# Substitutions in a minibinder against a gammaproteobacterial secreted protein

The starting design is a 75-residue minibinder that lies across the strands and neighbouring loops of a secreted protein from Gammaproteobacteria.

Target: MSSLLLRSTLAIGLAGLSLPAIAAPEFAACFTLTPGLSWSNADETLTIEKVTFAGQNAIKMHSAGGGIGMATFHDISGRQLLGQERYSMSSDGPTRTDTFKPAPTFPQSAKPGERFELTGTGERTNHVDETVEPVDYDGFSDYTFVGFEDIDADVDNQPRTFKDTCHVTATFEDNRIEAWYAAGFGRIKFERYMGNELLMQDQIESIESP

Starting design: MRLSPEYLEEIKKILEKKLPEYEISDDFVILFLRIAAYDGVAYKLDDEDMIDKYVEKTVESVELNDGEIKVTFKK

Here is the predicted structure of the unmutated complex.
Amino acid sequence: MSSLLLRSTLAIGLAGLSLPAIAAPEFAACFTLTPGLSWSNADETLTIEKVTFAGQNAIKMHSAGGGIGMATFHDISGRQLLGQERYSMSSDGPTRTDTFKPAPTFPQSAKPGERFELTGTGERTNHVDETVEPVDYDGFSDYTFVGFEDIDADVDNQPRTFKDTCHVTATFEDNRIEAWYAAGFGRIKFERYMGNELLMQDQIESIESP
Amino acid sequence: MRLSPEYLEEIKKILEKKLPEYEISDDFVILFLRIAAYDGVAYKLDDEDMIDKYVEKTVESVELNDGEIKVTFKK
């Protein structure tokens, strides 16, 4: 009769190992970018596509509106900023390309409250006069991962919750930004402060595709 | 981009002094700040002297087309 007890006990124990588990959110997942996705805030439409950049597989995020545009180029993970391009209405292609080596890179992991630094250097090519000059990444560099946060937004005039976005903050002197990155989308929400005064904000407002 | 009314008016007044031949709209301020953000300098444009230097380096022309303002920035 010992085999009946072993069969009953082992079966119950193995079934317990199959209980559904909610995977903990991961910091790196927030920076993933979904090729084919297009969405807009109040000023710009952003499109995401697979491309080749500087000889490697990359993801291009192209933001445009009001006769101007910019593209950022990321590695497949979305964590590395490989480069960027500036566009103007008066040209058929980018007027300027930056290639970063080393690239500014979000760390593979972070815990709430963890600080990290975004820095990078590279080359700027001016396509109008074919000059090349050194460039540093000069965005905000002193970041803190605040934690994961659900963001409620009106998307196409319908409520939508973006689950487990990465909320990061960065400072430079008395300037502070707050940013929320949603897996697949990039930065869906942004606020800038001077001291305690809110100066500007943006948020996702529509999804055009897929 | 939604700007606080106080910040918007502050930037607009500075731009009007630097571009006196143009009526500076809210849309122009937003466009100017977007271009500055593309250049990575938006948070550095916090006083009149810095904004003046940036306008001189970046703005090539302002045109009115069918009631819309078109700004051309230098390369």

The binder's first residues pair backbone to backbone with target Leu199 and Gln201. Its second helix covers target Ile68 and forms salt bridges, from Arg34 to target Glu44 and from Asp39 to target Arg86 and Arg96.

All structures and outcomes here are a model's predictions, not laboratory measurements. Each design makes substitutions in the reference, the best binder so far, and is compared with it.

## Tyr7Glu, Asp39Asn and Lys70Ile

Tyr7, in the first helix, hydrogen-bonds to target Arg192, Asp39 bridges two target arginines, and Lys70 touches target Met89. Where does this design stand?

Prediction: Far behind the reference, with no reliable placement. Losing Tyr7's contacts or Asp39's charge could explain it.

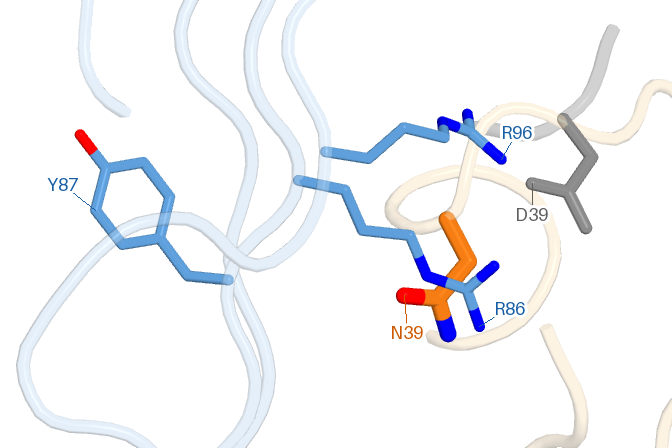
Asp39Asn overlaid on the earlier pose, with the old side chain gray, the new orange, and target Arg86, Tyr87 and Arg96 blue. Throughout, dashed lines are the polar contacts of just the one model drawn; the description keeps to bonds found in a majority of the models.

## Tyr7Asp, Tyr43Asp and Lys75Ala

Tyr7 rests on target Leu199, loop residue Tyr43 on target Phe140 and Phe172, and terminal Lys75 on target Val128. Do these substitutions favour binding?

Prediction: They strongly disfavour it. No dependable pose emerges, perhaps because three side chains shrink together.

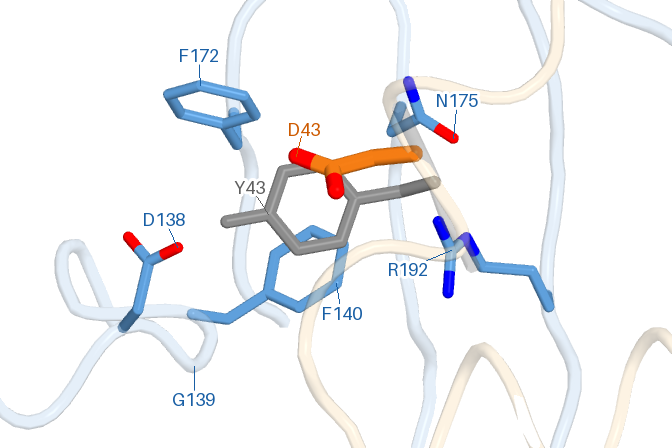
Tyr43Asp with target Asp138, Phe140 and Phe172.

## Ile35Val, Asp39Ala and Lys70Tyr

Helical Ile35 meets target Ile68, Asp39 pairs with target Arg86 and Arg96, and Lys70 meets target Met89. Does this design lose affinity?

Prediction: Yes, much of the expected affinity is lost, and docking is uncertain. Asp39's salt bridges are again suspects, although position 70 changes both times too.

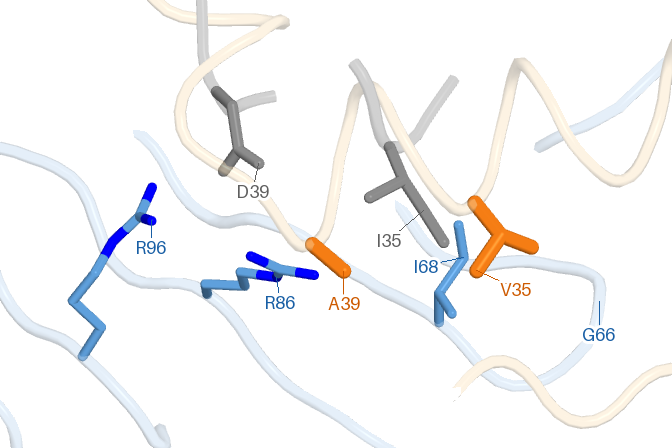
Asp39Ala and Ile35Val overlaid on the earlier pose, with target Ile68, Arg86 and Arg96.

## Leu31Pro, Tyr38Lys and Lys74Arg

Leu31 and Tyr38 cover target Ile68, Tyr38 also bonds to target Glu44, and Lys74 grazes target Arg86. Is this binder stronger or weaker?

Prediction: Far weaker, with no settled pose. Proline may distort the second helix, while lysine brings charge to a largely nonpolar patch.

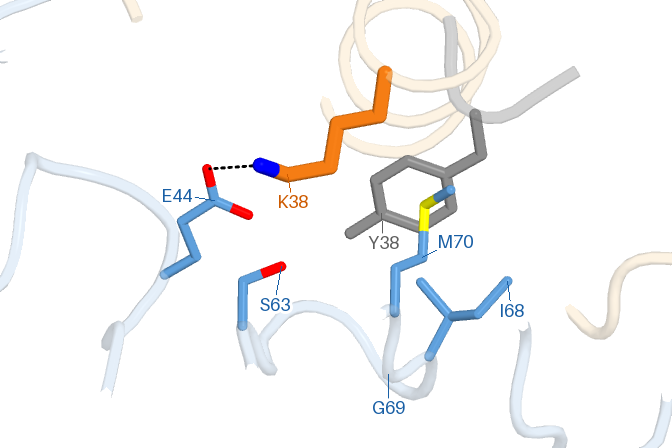
Tyr38Lys with target Glu44, Ile68 and Met70.

## Met1His, Gly40Tyr and Lys75Asn

Met1 lies against target Met200, Gly40 skims target Asp138, and Lys75 touches target Val128. Where does this design rank?

Prediction: Far behind the reference, and it cannot be placed with confidence. Histidine may pack poorly, or tyrosine may crowd the loop.

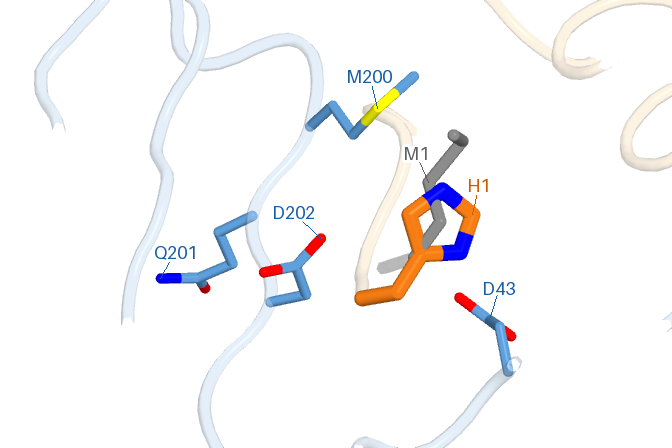
Met1His with target Asp43, Met200 and Asp202.

## Ala42Leu and Lys75Asn

Loop residue Ala42 hardly reaches target Arg192, while Lys75 sits on target Val128. Does this pair favour or disfavour binding?

Prediction: It favours binding, and this design becomes the reference. Leu42 packs against target Arg192 and Met200, and Asn75 hydrogen-bonds to target Thr95. Binder Arg34, Phe73 and Lys74 also gain contacts. Leucine plausibly fills space that alanine leaves empty, though neither substitution is tested alone.

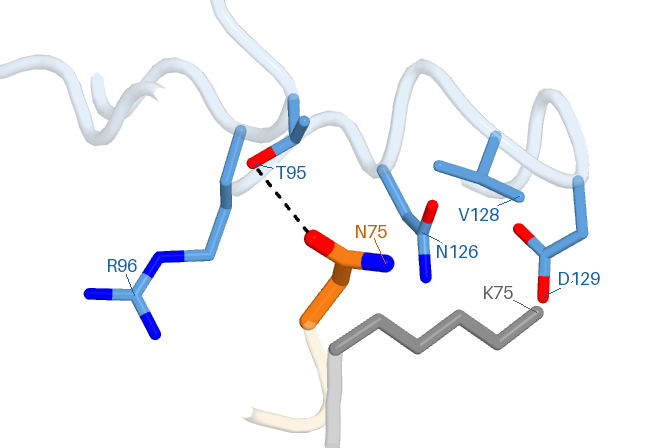
Lys75Asn with target Thr95, Arg96 and Val128.

## Met1Ala and Leu31Lys

Met1 and Leu31 make nonpolar contacts with target Met200 and Ile68, respectively. Is affinity lost?

Prediction: Yes, modelled affinity falls. Both positions keep those partners, and Lys31 bonds to the backbone of target Gly66, but binder Leu42 leaves target Met200 and binder Phe73 leaves target Ile68. Poorer hydrophobic packing may outweigh the new bond.

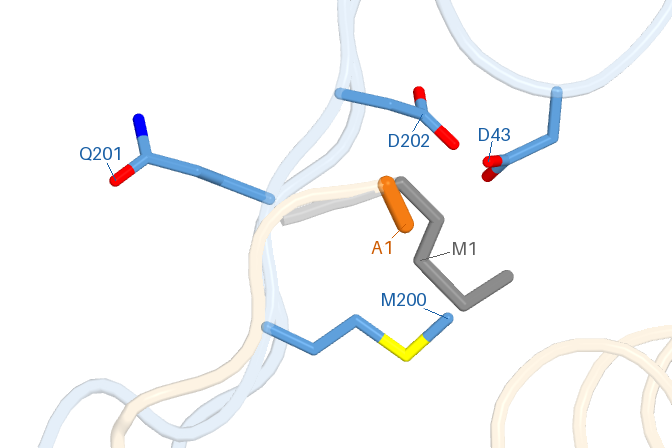
Met1Ala with target Asp43 and Met200.

## Tyr54Trp and Lys74Gln

Tyr54, in the third helix, brushes target Arg86, to which Lys74's backbone bonds. Is this binder stronger or weaker?

Prediction: Neither, about on par. Trp54 makes no lasting contact, Gln74 only grazes target Arg86, and binder Lys70 picks up target Met89. Both substituted positions seem peripheral.

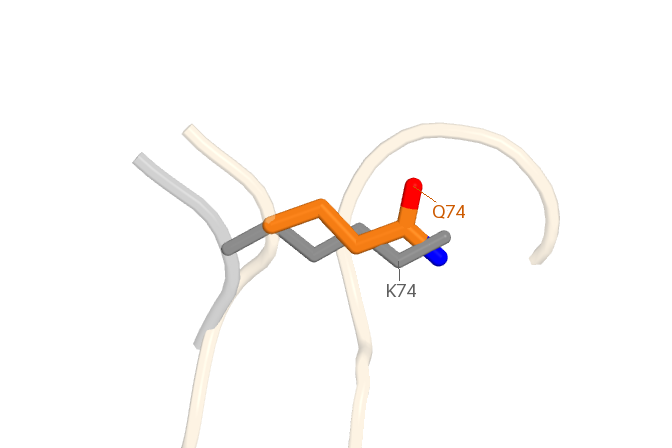
Lys74Gln, with no target residue near enough to draw.

## Tyr43Pro and Val59Ile

Tyr43 bonds to the backbone of target Asp138 and Gly139 and lies against target Phe140 and Phe172. Val59 has no stable contact. Where does this design stand?

Prediction: Level with the reference. Pro43 keeps target Phe140 and a backbone bond to target Asn175, while Ile59 stays unengaged. A new bond from binder Leu42's backbone to target Arg192 may offset the missing aromatic ring.

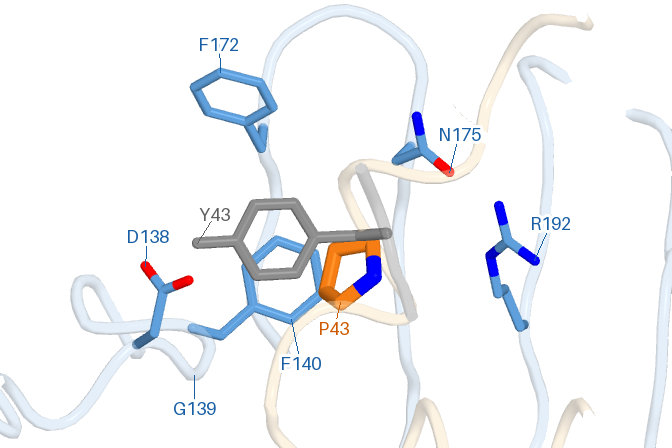
Tyr43Pro with target Phe140, Phe172 and Asn175.

## Leu3Lys and Tyr38Ile

Leu3 touches target Met200, and Tyr38 now spans target Ser63, Met70 and Thr72. Do these substitutions favour binding?

Prediction: They strongly disfavour it, leaving no credible pose. Charge beside methionine may be costly, or isoleucine may lack the ring's reach.

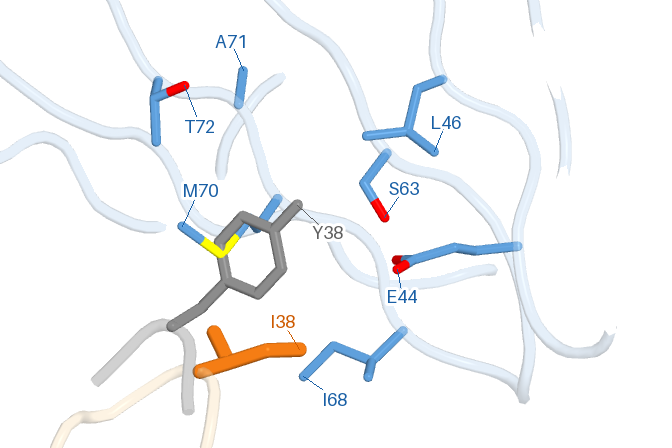
Tyr38Ile with target Ser63, Met70 and Thr72.

## Arg2Glu, Ile35Val and Tyr43Glu

Arg2 forms a salt bridge with target Glu205, Ile35 touches target Met70, and Tyr43 meets target Phe140 and Phe172. Does affinity drop?

Prediction: No, computed affinity is about preserved. Glu2 trades the bridge for a hydrogen bond to target Gln201, Val35 loosens its contact, and Glu43 still reaches both phenylalanines. Retained backbone bonds at positions 2 and 43 may explain the tolerance.

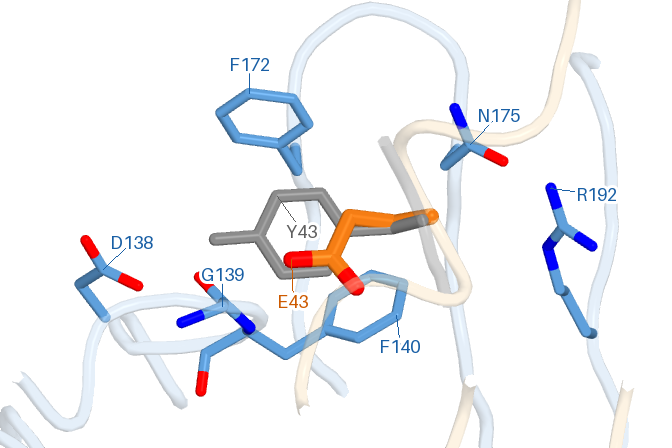
Tyr43Glu with target Phe140, Phe172 and Asn175.

## Tyr43Asp and Asn75Asp

Tyr43 hydrogen-bonds to the target backbone at Asp138 and Gly139, and Asn75 to target Thr95. Is this binder stronger or weaker?

Prediction: Weaker. Those bonds disappear, although Asp43 still touches both target phenylalanines. Since proline and glutamate are tolerated at 43, the cost may lie with Asp75 or with aspartate specifically at 43.

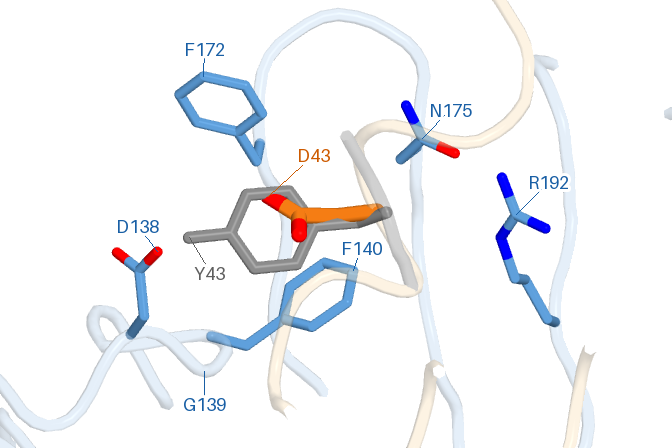
Tyr43Asp with target Asp138, Gly139 and Phe140.

## Arg2Lys, Gly40Asn and Phe73Leu

Arg2 pairs with target Glu205, Gly40 skims target Asp138 and Gly139, and strand residue Phe73 touches target Ile68. Where does this design rank?

Prediction: Ahead of the reference, which it replaces. Lys2 gives up the salt bridge and lies along target Gln201. Asn40 packs against target Tyr137, Asp138 and Gly139, and Leu73 against target Ile68 and Arg86. Broader packing probably helps, but the credit cannot be divided.

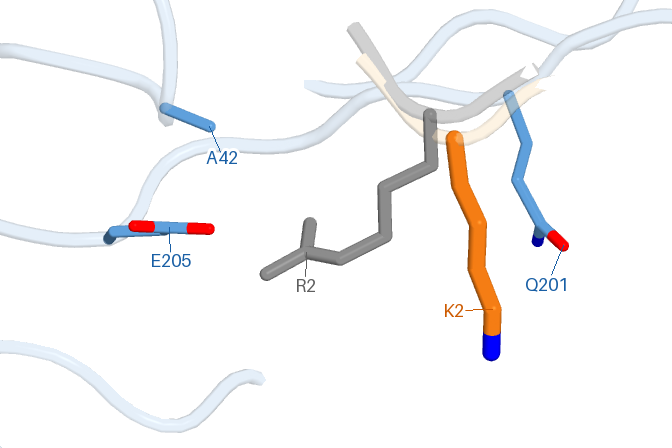
Arg2Lys with target Ala42, Gln201 and Glu205.

## Ser4Ala, Tyr7Phe and Asn40Gly

Ser4 pairs its backbone with target Leu199, Tyr7 bonds to target Arg192, and Asn40 rests on the target's Asp138 loop. Do these substitutions favour binding?

Prediction: They disfavour it. Ala4 keeps the pairing and Phe7 touches target Leu199 and Met200, but the hydroxyl's bond is gone and Gly40 scarcely reaches the loop. Either loss could be responsible.

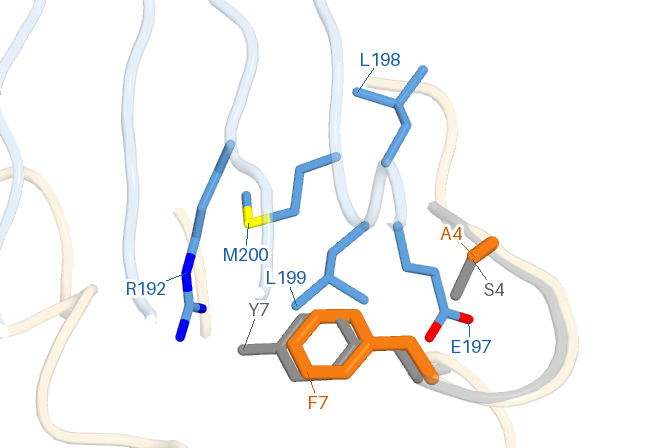
Tyr7Phe and Ser4Ala with target Arg192, Leu199 and Met200.

## Tyr22Glu and Tyr43Gln

Tyr22 has no persistent target contact, whereas Tyr43 lies against target Phe140 and Phe172. Is affinity lost?

Prediction: No, expected affinity holds. Glu22 stays unengaged, and Gln43 keeps the packing and a bond to target Asp138's backbone. Glutamine appears long enough to stand in for tyrosine.

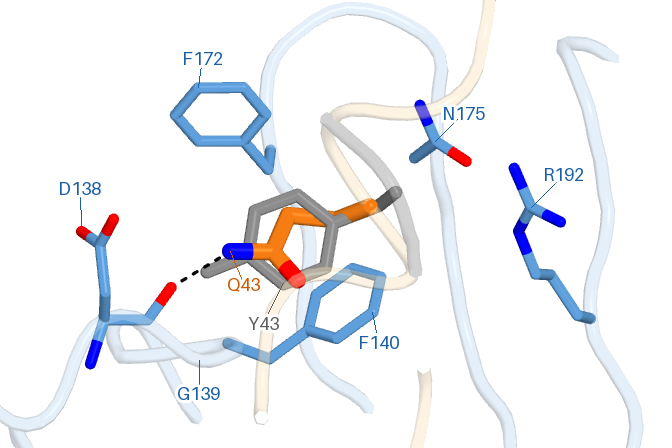
Tyr43Gln with target Asp138, Phe140 and Phe172.

## Lys57Glu and Lys74Gln

Helical Lys57 lacks a regular target partner, and Lys74's backbone bonds to target Arg86. Is this binder stronger or weaker?

Prediction: Neither, about on par. Glu57 finds no partner either, and Gln74 keeps the backbone bond, so neither lysine's charge seems necessary.

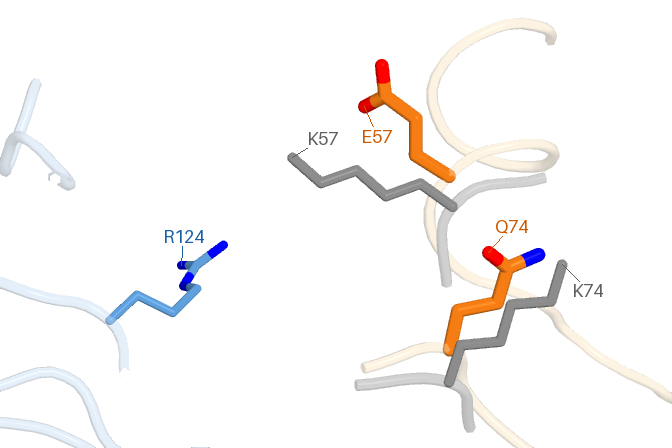
Lys74Gln and Lys57Glu with target Arg124.

## Ser4Lys, Lys44Ser and Asn75Tyr

Ser4 pairs with target Leu199, Lys44 forms a salt bridge with target Asp138, and Asn75 now only brushes the target. Where does this design stand?

Prediction: Behind the reference. Lys4 gains a salt bridge to target Glu197 and Tyr75 meets target Arg96 and Asn126, but Ser44 loses contact. The lost bridge may outweigh these gains.

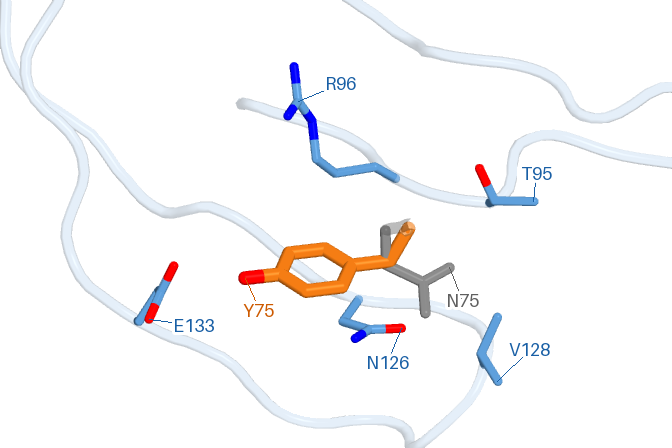
Asn75Tyr with target Arg96, Asn126 and Val128.

## Arg34His and Asn75Ser

Arg34 pairs with target Glu44 and bonds to target Ser63 and the backbone of target Gly65 and Ile68. Asn75 makes only glancing contact. Do these substitutions favour binding?

Prediction: They disfavour it. His34 touches only target Asp43, and Ser75 meets target Val128. Histidine, shorter and mostly neutral, probably cannot sustain arginine's network.

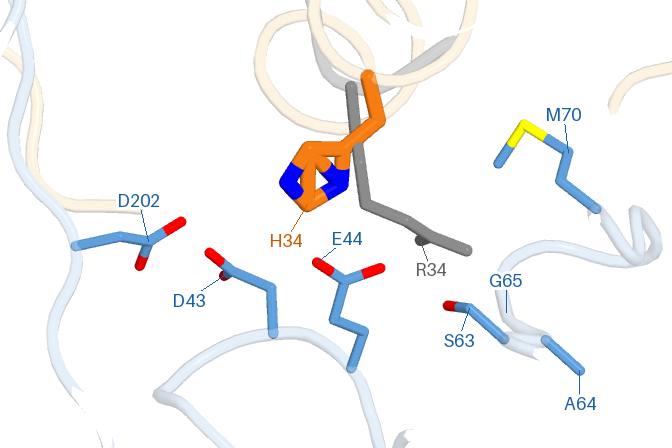
Arg34His with target Asp43, Glu44, Ser63 and Gly65.

## What this target wants from a binder

The best design carries Ala42Leu and Lys75Asn plus Arg2Lys, Gly40Asn and Phe73Leu. It is predicted to bind far better than the start, with a confidently modelled interface.

Final design: MKLSPEYLEEIKKILEKKLPEYEISDDFVILFLRIAAYDNVLYKLDDEDMIDKYVEKTVESVELNDGEIKVTLKN

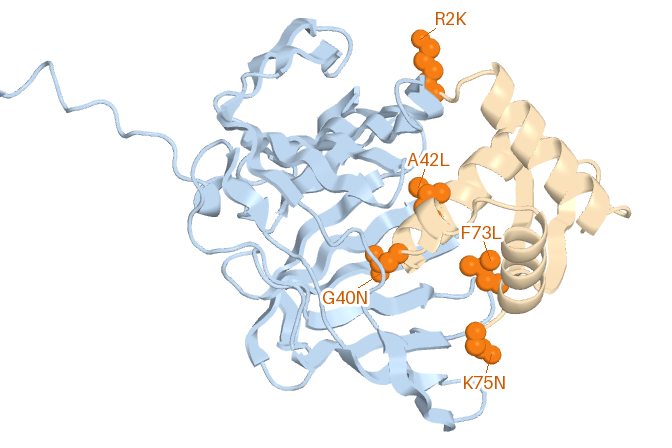
The final complex, with the target pale blue, the binder pale orange and side chains that differ from the start as orange spheres.

The predictions favour a second helix with Arg34 facing target Glu44, Asp39 facing target Arg86 and Arg96, and nonpolar Leu31 and aromatic Tyr38 covering target Ile68 and Met70. At the N-terminus, they favour backbone pairing through positions 2 and 4, hydrophobic Met1 and Leu3 against target Met200, and Tyr7's hydroxyl at target Arg192. Gains accompany leucines at binder positions 42 and 73 and asparagines at 40 and 75.

Binder position 43 accepts glutamine, glutamate or proline despite tyrosine's many contacts, and the substitutions tried at 22, 54, 57 and 59 appear neutral. The predictions argue against proline in the second helix, lysine on the hydrophobic patches, and removing the charges at 34, 39 and possibly 44. Because substitutions always come in groups, each single-position preference remains an inference.